The surface covered by this antibody Fv lay across several strands and adjoining loops of a blue (type 1) copper domain-containing protein from Actinomycetota. It offered acidic side chains, small hydrophobic patches and exposed backbone.

Target sequence: MQRSTKVTLAAVLFSSVLAACGGSSASESVVIPDTVGLEVHAVSGLKFDASSYTATAGDIEVAYVNEDSIRHTLVVVEGDTKVGSFELKVNKSGDVDLGTINLPAGNYVLLCTVPGHQNMKADLTVK

Starting design: VH: QVQLVQSGAEVKKPGASVKVSCKASGYTFTLYLMHWVRQAPGQGLEWMGYIDPESGNTKYNEKFKGKATMTSDTSASTAYMELSSLRSDDTAVYYCARSRKTTHTFTYWGQGTTVTVSS VL: DIVMTQSPSTLSASVGDRVTITCKASQSIRSKLAWYQQKPGKAPKLLISDASIRRSGVPSRFSGSGSGTEFTLTISSLQPDDFATYFCQQYYSLPLTFGQGTKLEIK

All structures and binding outcomes described here were computed, and none was measured. Numbering runs sequentially along each chain; binder residues are marked heavy or light, and the rest are the target's.

At the start, light CDR2 lay against Ile32, while heavy Leu31 and heavy Thr102 rested on the stretch from Ala50 to Ala55. Salt bridges joined heavy Arg100 and light Arg55 to Glu39, light Lys32 to Glu67, and heavy Glu54 to Lys127. Each round edited the working design, the best found so far, and was judged against it.

In the first round, light R55W was predicted to make the binder far less potent. Light Arg55 had leaned on Ile32 while pairing with Glu39. Tryptophan offered bulk without charge, so the loss of that salt bridge was a plausible cause, although the variant could not be placed reliably.

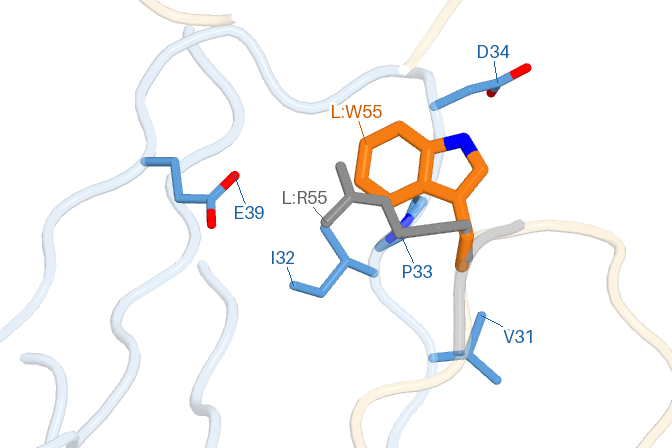
Light R55W beside target Ile32 and Glu39, with the old side chain gray, the new one orange and target residues blue. Dashes in these pictures mark polar contacts in a single prediction; only those that persist from model to model count as bonds in the text.

The computed effect of light R55K was strongly unfavorable. Lysine preserved the positive charge, yet no dependable binding mode emerged. Together, the two edits suggested that this position needed arginine's reach and its flat, hydrogen-bonding guanidinium group to engage both Ile32 and Glu39.

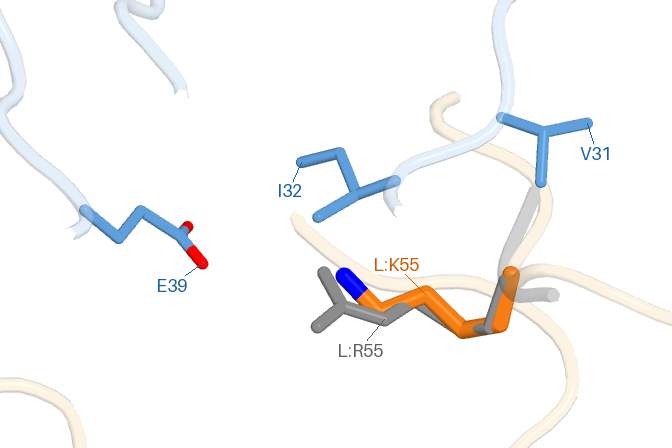
Light R55K laid onto the earlier design's pose, near target Val31, Ile32 and Glu39.

With heavy T102R and light S56Y, the binder was expected to bind far less avidly. Heavy Thr102 had nestled against Ala50 and Tyr53, while light Ser56 had touched Pro33 and shared a backbone hydrogen bond with Ile32. Either larger replacement might have crowded its site, but the complex was too uncertain to tell.

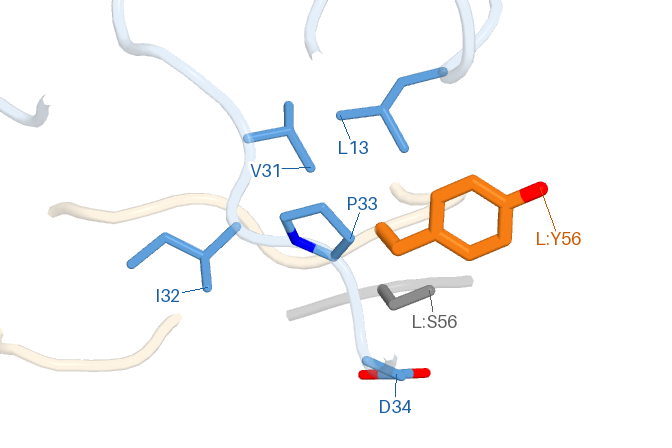
Light S56Y near target Val31, Ile32, Pro33 and Asp34.

Light R30Y left the binder far less potent in the prediction. Light Arg30 had made no lasting contact with the target, and the variant found no clear orientation, so the contacts did not explain the loss.

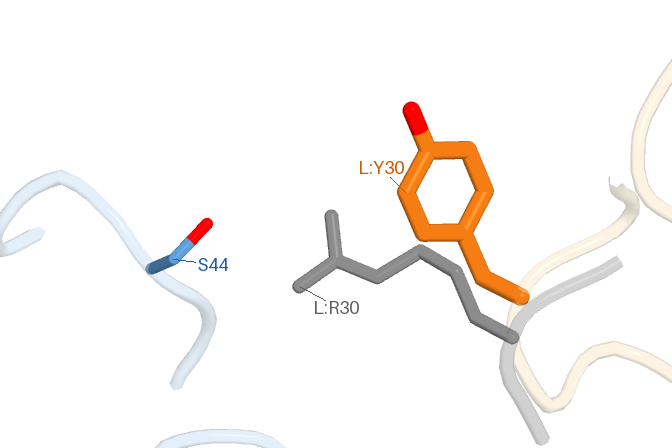
Light R30Y shown with target Ser44.

The modelled effect of light D50E with light R54W was strongly unfavorable. Light Asp50 had sat near the like charges of Glu39 and Glu67, and light Arg54 had bonded to Ile32 backbone to backbone. A longer acid might have increased repulsion, or the indole might have fitted poorly; the edits were not separated, and their geometry remained unresolved.

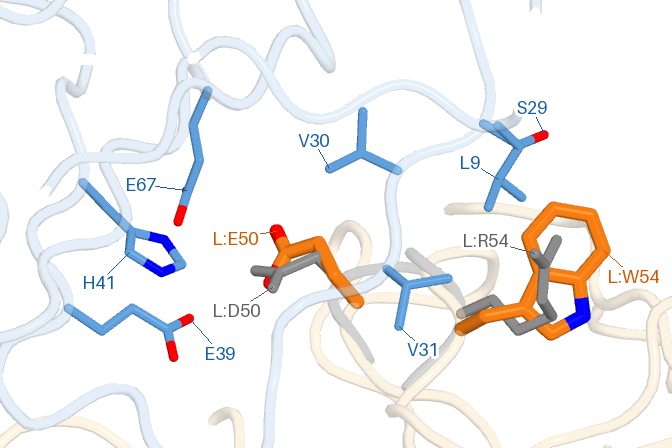
Light R54W and light D50E near target Ser29, Val31, Glu39 and Glu67.

With light S56G, the binder was predicted to bind far more avidly, and this became the working design. Glycine kept the backbone hydrogen bond with Ile32 and gave up serine's contact with Pro33. Because glycine allows backbone angles that strain other residues, it may have let the loop settle more comfortably against the target.

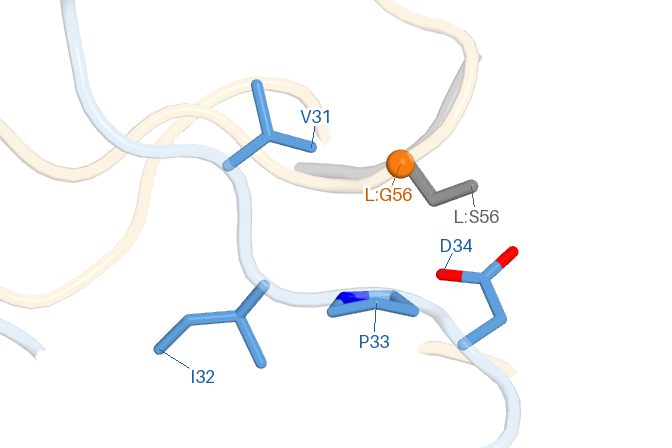
Light S56G beside target Val31, Ile32, Pro33 and Asp34.

Heavy L31N with heavy T102K sharply reduced predicted potency. In the working design, heavy Leu31 had spread across Thr54, Ala55 and Thr56, whereas asparagine reached only Thr54, albeit with a hydrogen bond. Heavy Lys102 exchanged Ala50 and Tyr53 for Asp49, and heavy Arg100 lost its hold on Val36. The new contacts apparently did not repay the lost packing, though neither edit could be blamed alone.

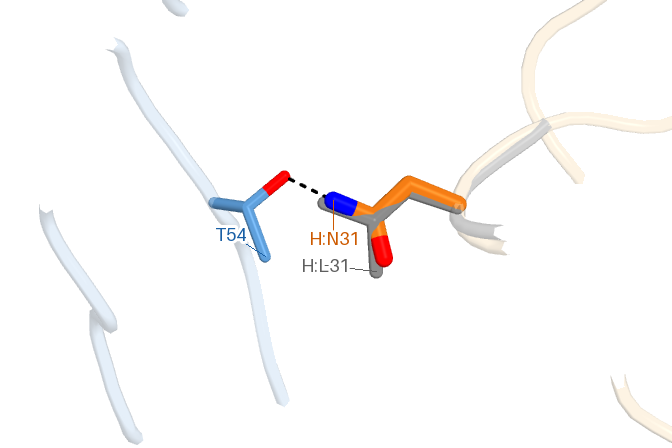
Heavy L31N beside target Thr54, with the old binder laid onto the new pose.

For heavy R100Y with heavy Y108R, the computed effect was strongly unfavorable. Heavy Arg100 had paired with Glu39 and hydrogen-bonded to the backbone of Val36 and Gly37. Tyrosine kept the Val36 bond and still lay against Glu39, but could form no salt bridge. Heavy Arg108 merely grazed Asp34, to whose backbone heavy Tyr108 had bonded, and heavy Thr107 also came away from Asp34. The pair seemed to loosen the grip along this whole loop.

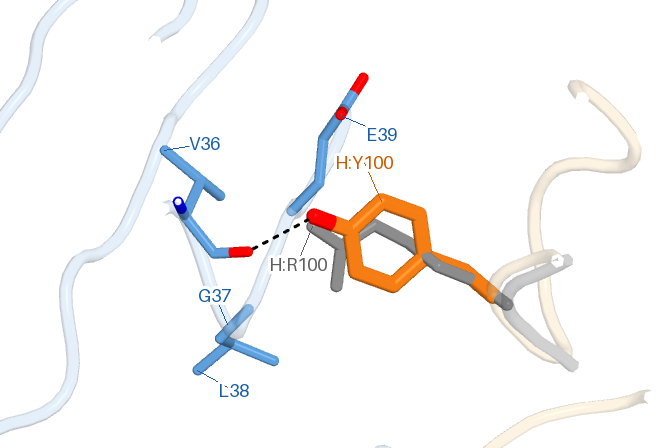
Heavy R100Y near target Val36, Gly37, Leu38 and Glu39.

With light K32V and light I53L, the binder was expected to bind much less avidly. Valine could not replace the salt bridge from light Lys32 to Glu67. Leucine, branched differently from isoleucine, may also have fitted less well where light Ile53 had met Ile32, Val65 and Val96. No trustworthy structure emerged, and each edit's share remained unknown.

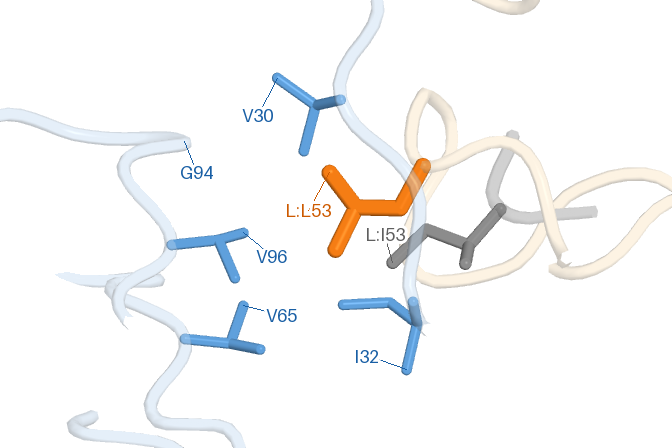
Light I53L among target Val30, Ile32, Val65, Gly94 and Val96.

Heavy Y32Q was predicted to render the binder less potent. Heavy Tyr32 had only brushed Gly37, and glutamine made no persistent contact. Heavy Arg100, however, stopped packing against Val36, hinting that the aromatic ring had helped to position it.

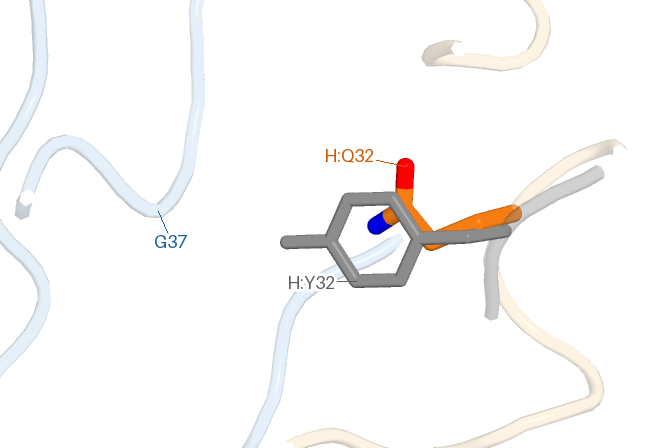
Heavy Y32Q beside target Gly37.

The modelled effect of light R54K was favorable, and the edit joined light S56G in the working design. Lysine retained the contact with Val31 and the backbone bond with Ile32, while shedding arginine's hydrogen bond to Ser29. That bond appeared dispensable, and a slimmer cation may have been easier to accommodate, but no new contact accounted for the gain.

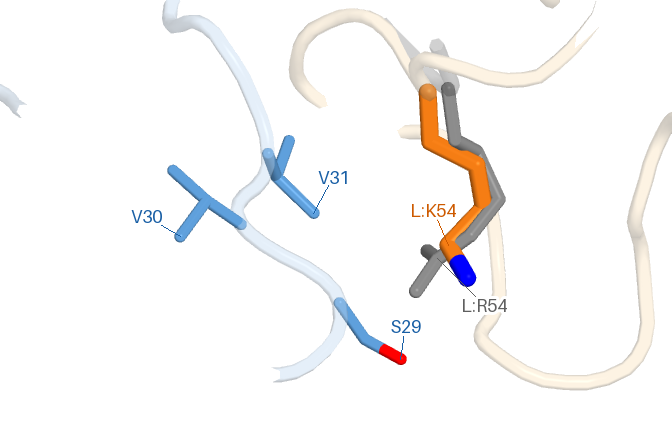
Light R54K near target Ser29, Val30 and Val31.

With heavy T103R, the binder was expected to bind much as before, and the edit was not kept. Threonine had scarcely reached Asp49, whereas arginine formed a salt bridge with Glu39 and a hydrogen bond with His41. Heavy Leu31 also gained contacts with Thr54 and Lys127. The cost of desolvating and ordering a long charged side chain may have cancelled these additions.

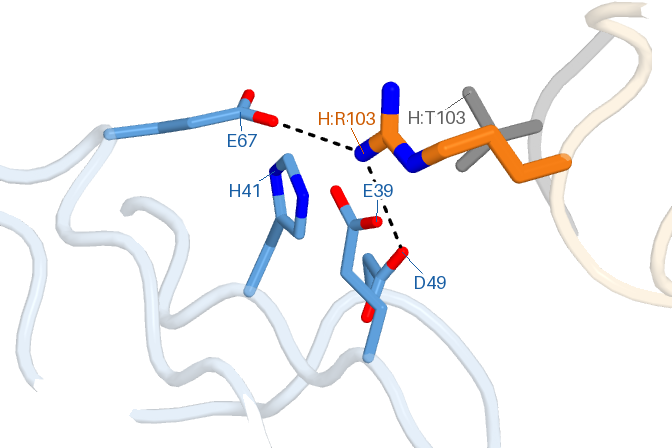
Heavy T103R near target Glu39, His41, Asp49 and Glu67.

Light D50H made the binder far less potent in the prediction. Histidine removed the like charge near Glu39 and Glu67 and rested against His41 and Glu67, while heavy Leu31 gained contact with Lys127. These seemingly helpful changes did not explain the loss. Aspartate may instead have helped to organize nearby basic residues of the binder.

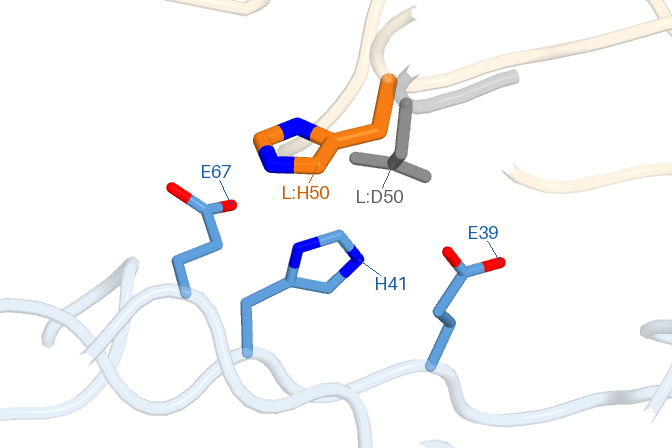
Light D50H beside target Glu39, His41 and Glu67.

The computed effect of heavy T102R alone was unfavorable. Arginine stayed against Ala50 but lost Tyr53, although heavy Leu31 again picked up Lys127. Lysine had also lost Tyr53 from this position, suggesting that compact threonine suited the site better than a long cation.

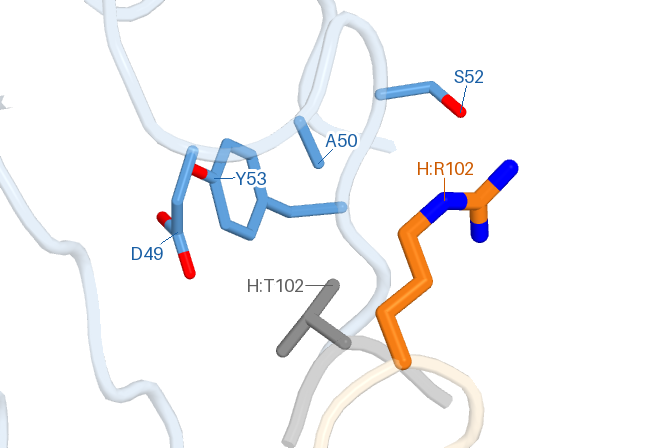
Heavy T102R near target Asp49, Ala50, Ser52 and Tyr53.

With light K32R and light Y92E, the binder was predicted to bind more avidly, and both edits entered the working design. Light Arg32 preserved the salt bridge to Glu67, perhaps with better geometry than lysine. Neither light Tyr92 nor light Glu92 engaged the target steadily, but an indirect effect was possible, so the credit belonged to the pair.

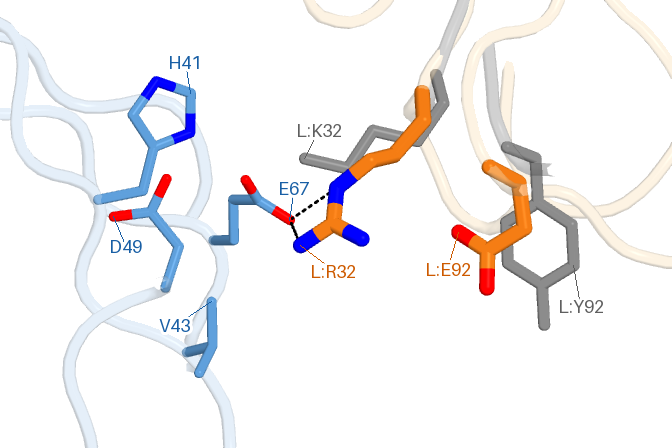
Light K32R and light Y92E near target His41, Val43, Asp49 and Glu67.

The best design overall carried light K32R, R54K, S56G and Y92E, with the heavy chain unchanged. Its interface was modelled with confidence, and it was predicted to bind far better than the starting design.

Final design: VH: QVQLVQSGAEVKKPGASVKVSCKASGYTFTLYLMHWVRQAPGQGLEWMGYIDPESGNTKYNEKFKGKATMTSDTSASTAYMELSSLRSDDTAVYYCARSRKTTHTFTYWGQGTTVTVSS VL: DIVMTQSPSTLSASVGDRVTITCKASQSIRSRLAWYQQKPGKAPKLLISDASIKRGGVPSRFSGSGSGTEFTLTISSLQPDDFATYFCQQYESLPLTFGQGTKLEIK

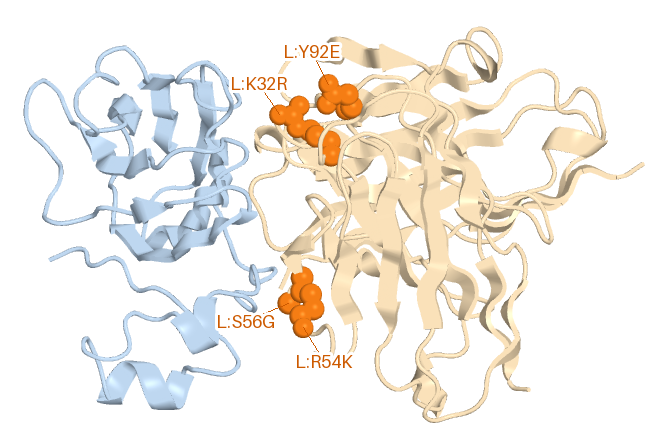
The whole final complex, with the target pale blue, the binder pale orange and side chains that differ from the start as orange spheres.

The predictions favored a binder that met the target's acids with arginine: heavy Arg100 and light Arg55 at Glu39, and light Arg32, introduced alongside light Glu92, at Glu67. They favored holding the Ile32 backbone through light Lys54 and light Gly56, with light Ile53 on the neighboring hydrophobic patch. On the heavy chain, the preferred design kept hydrophobic Leu31 across target Thr54 to Thr56, compact Thr102 against target Ala50 and Tyr53, and Tyr108 bonded to the backbone of target Asp34. Heavy Thr28 and heavy Glu54 added polar links to Thr56 and Lys127, but were never varied.

The changes to avoid, by the same predictions, were replacing light Arg55, even with lysine, and placing a long cation at heavy position 102. Light Arg30, light Asp50 and heavy Tyr32 were also best left alone, although their direct contacts gave little sign of their worth.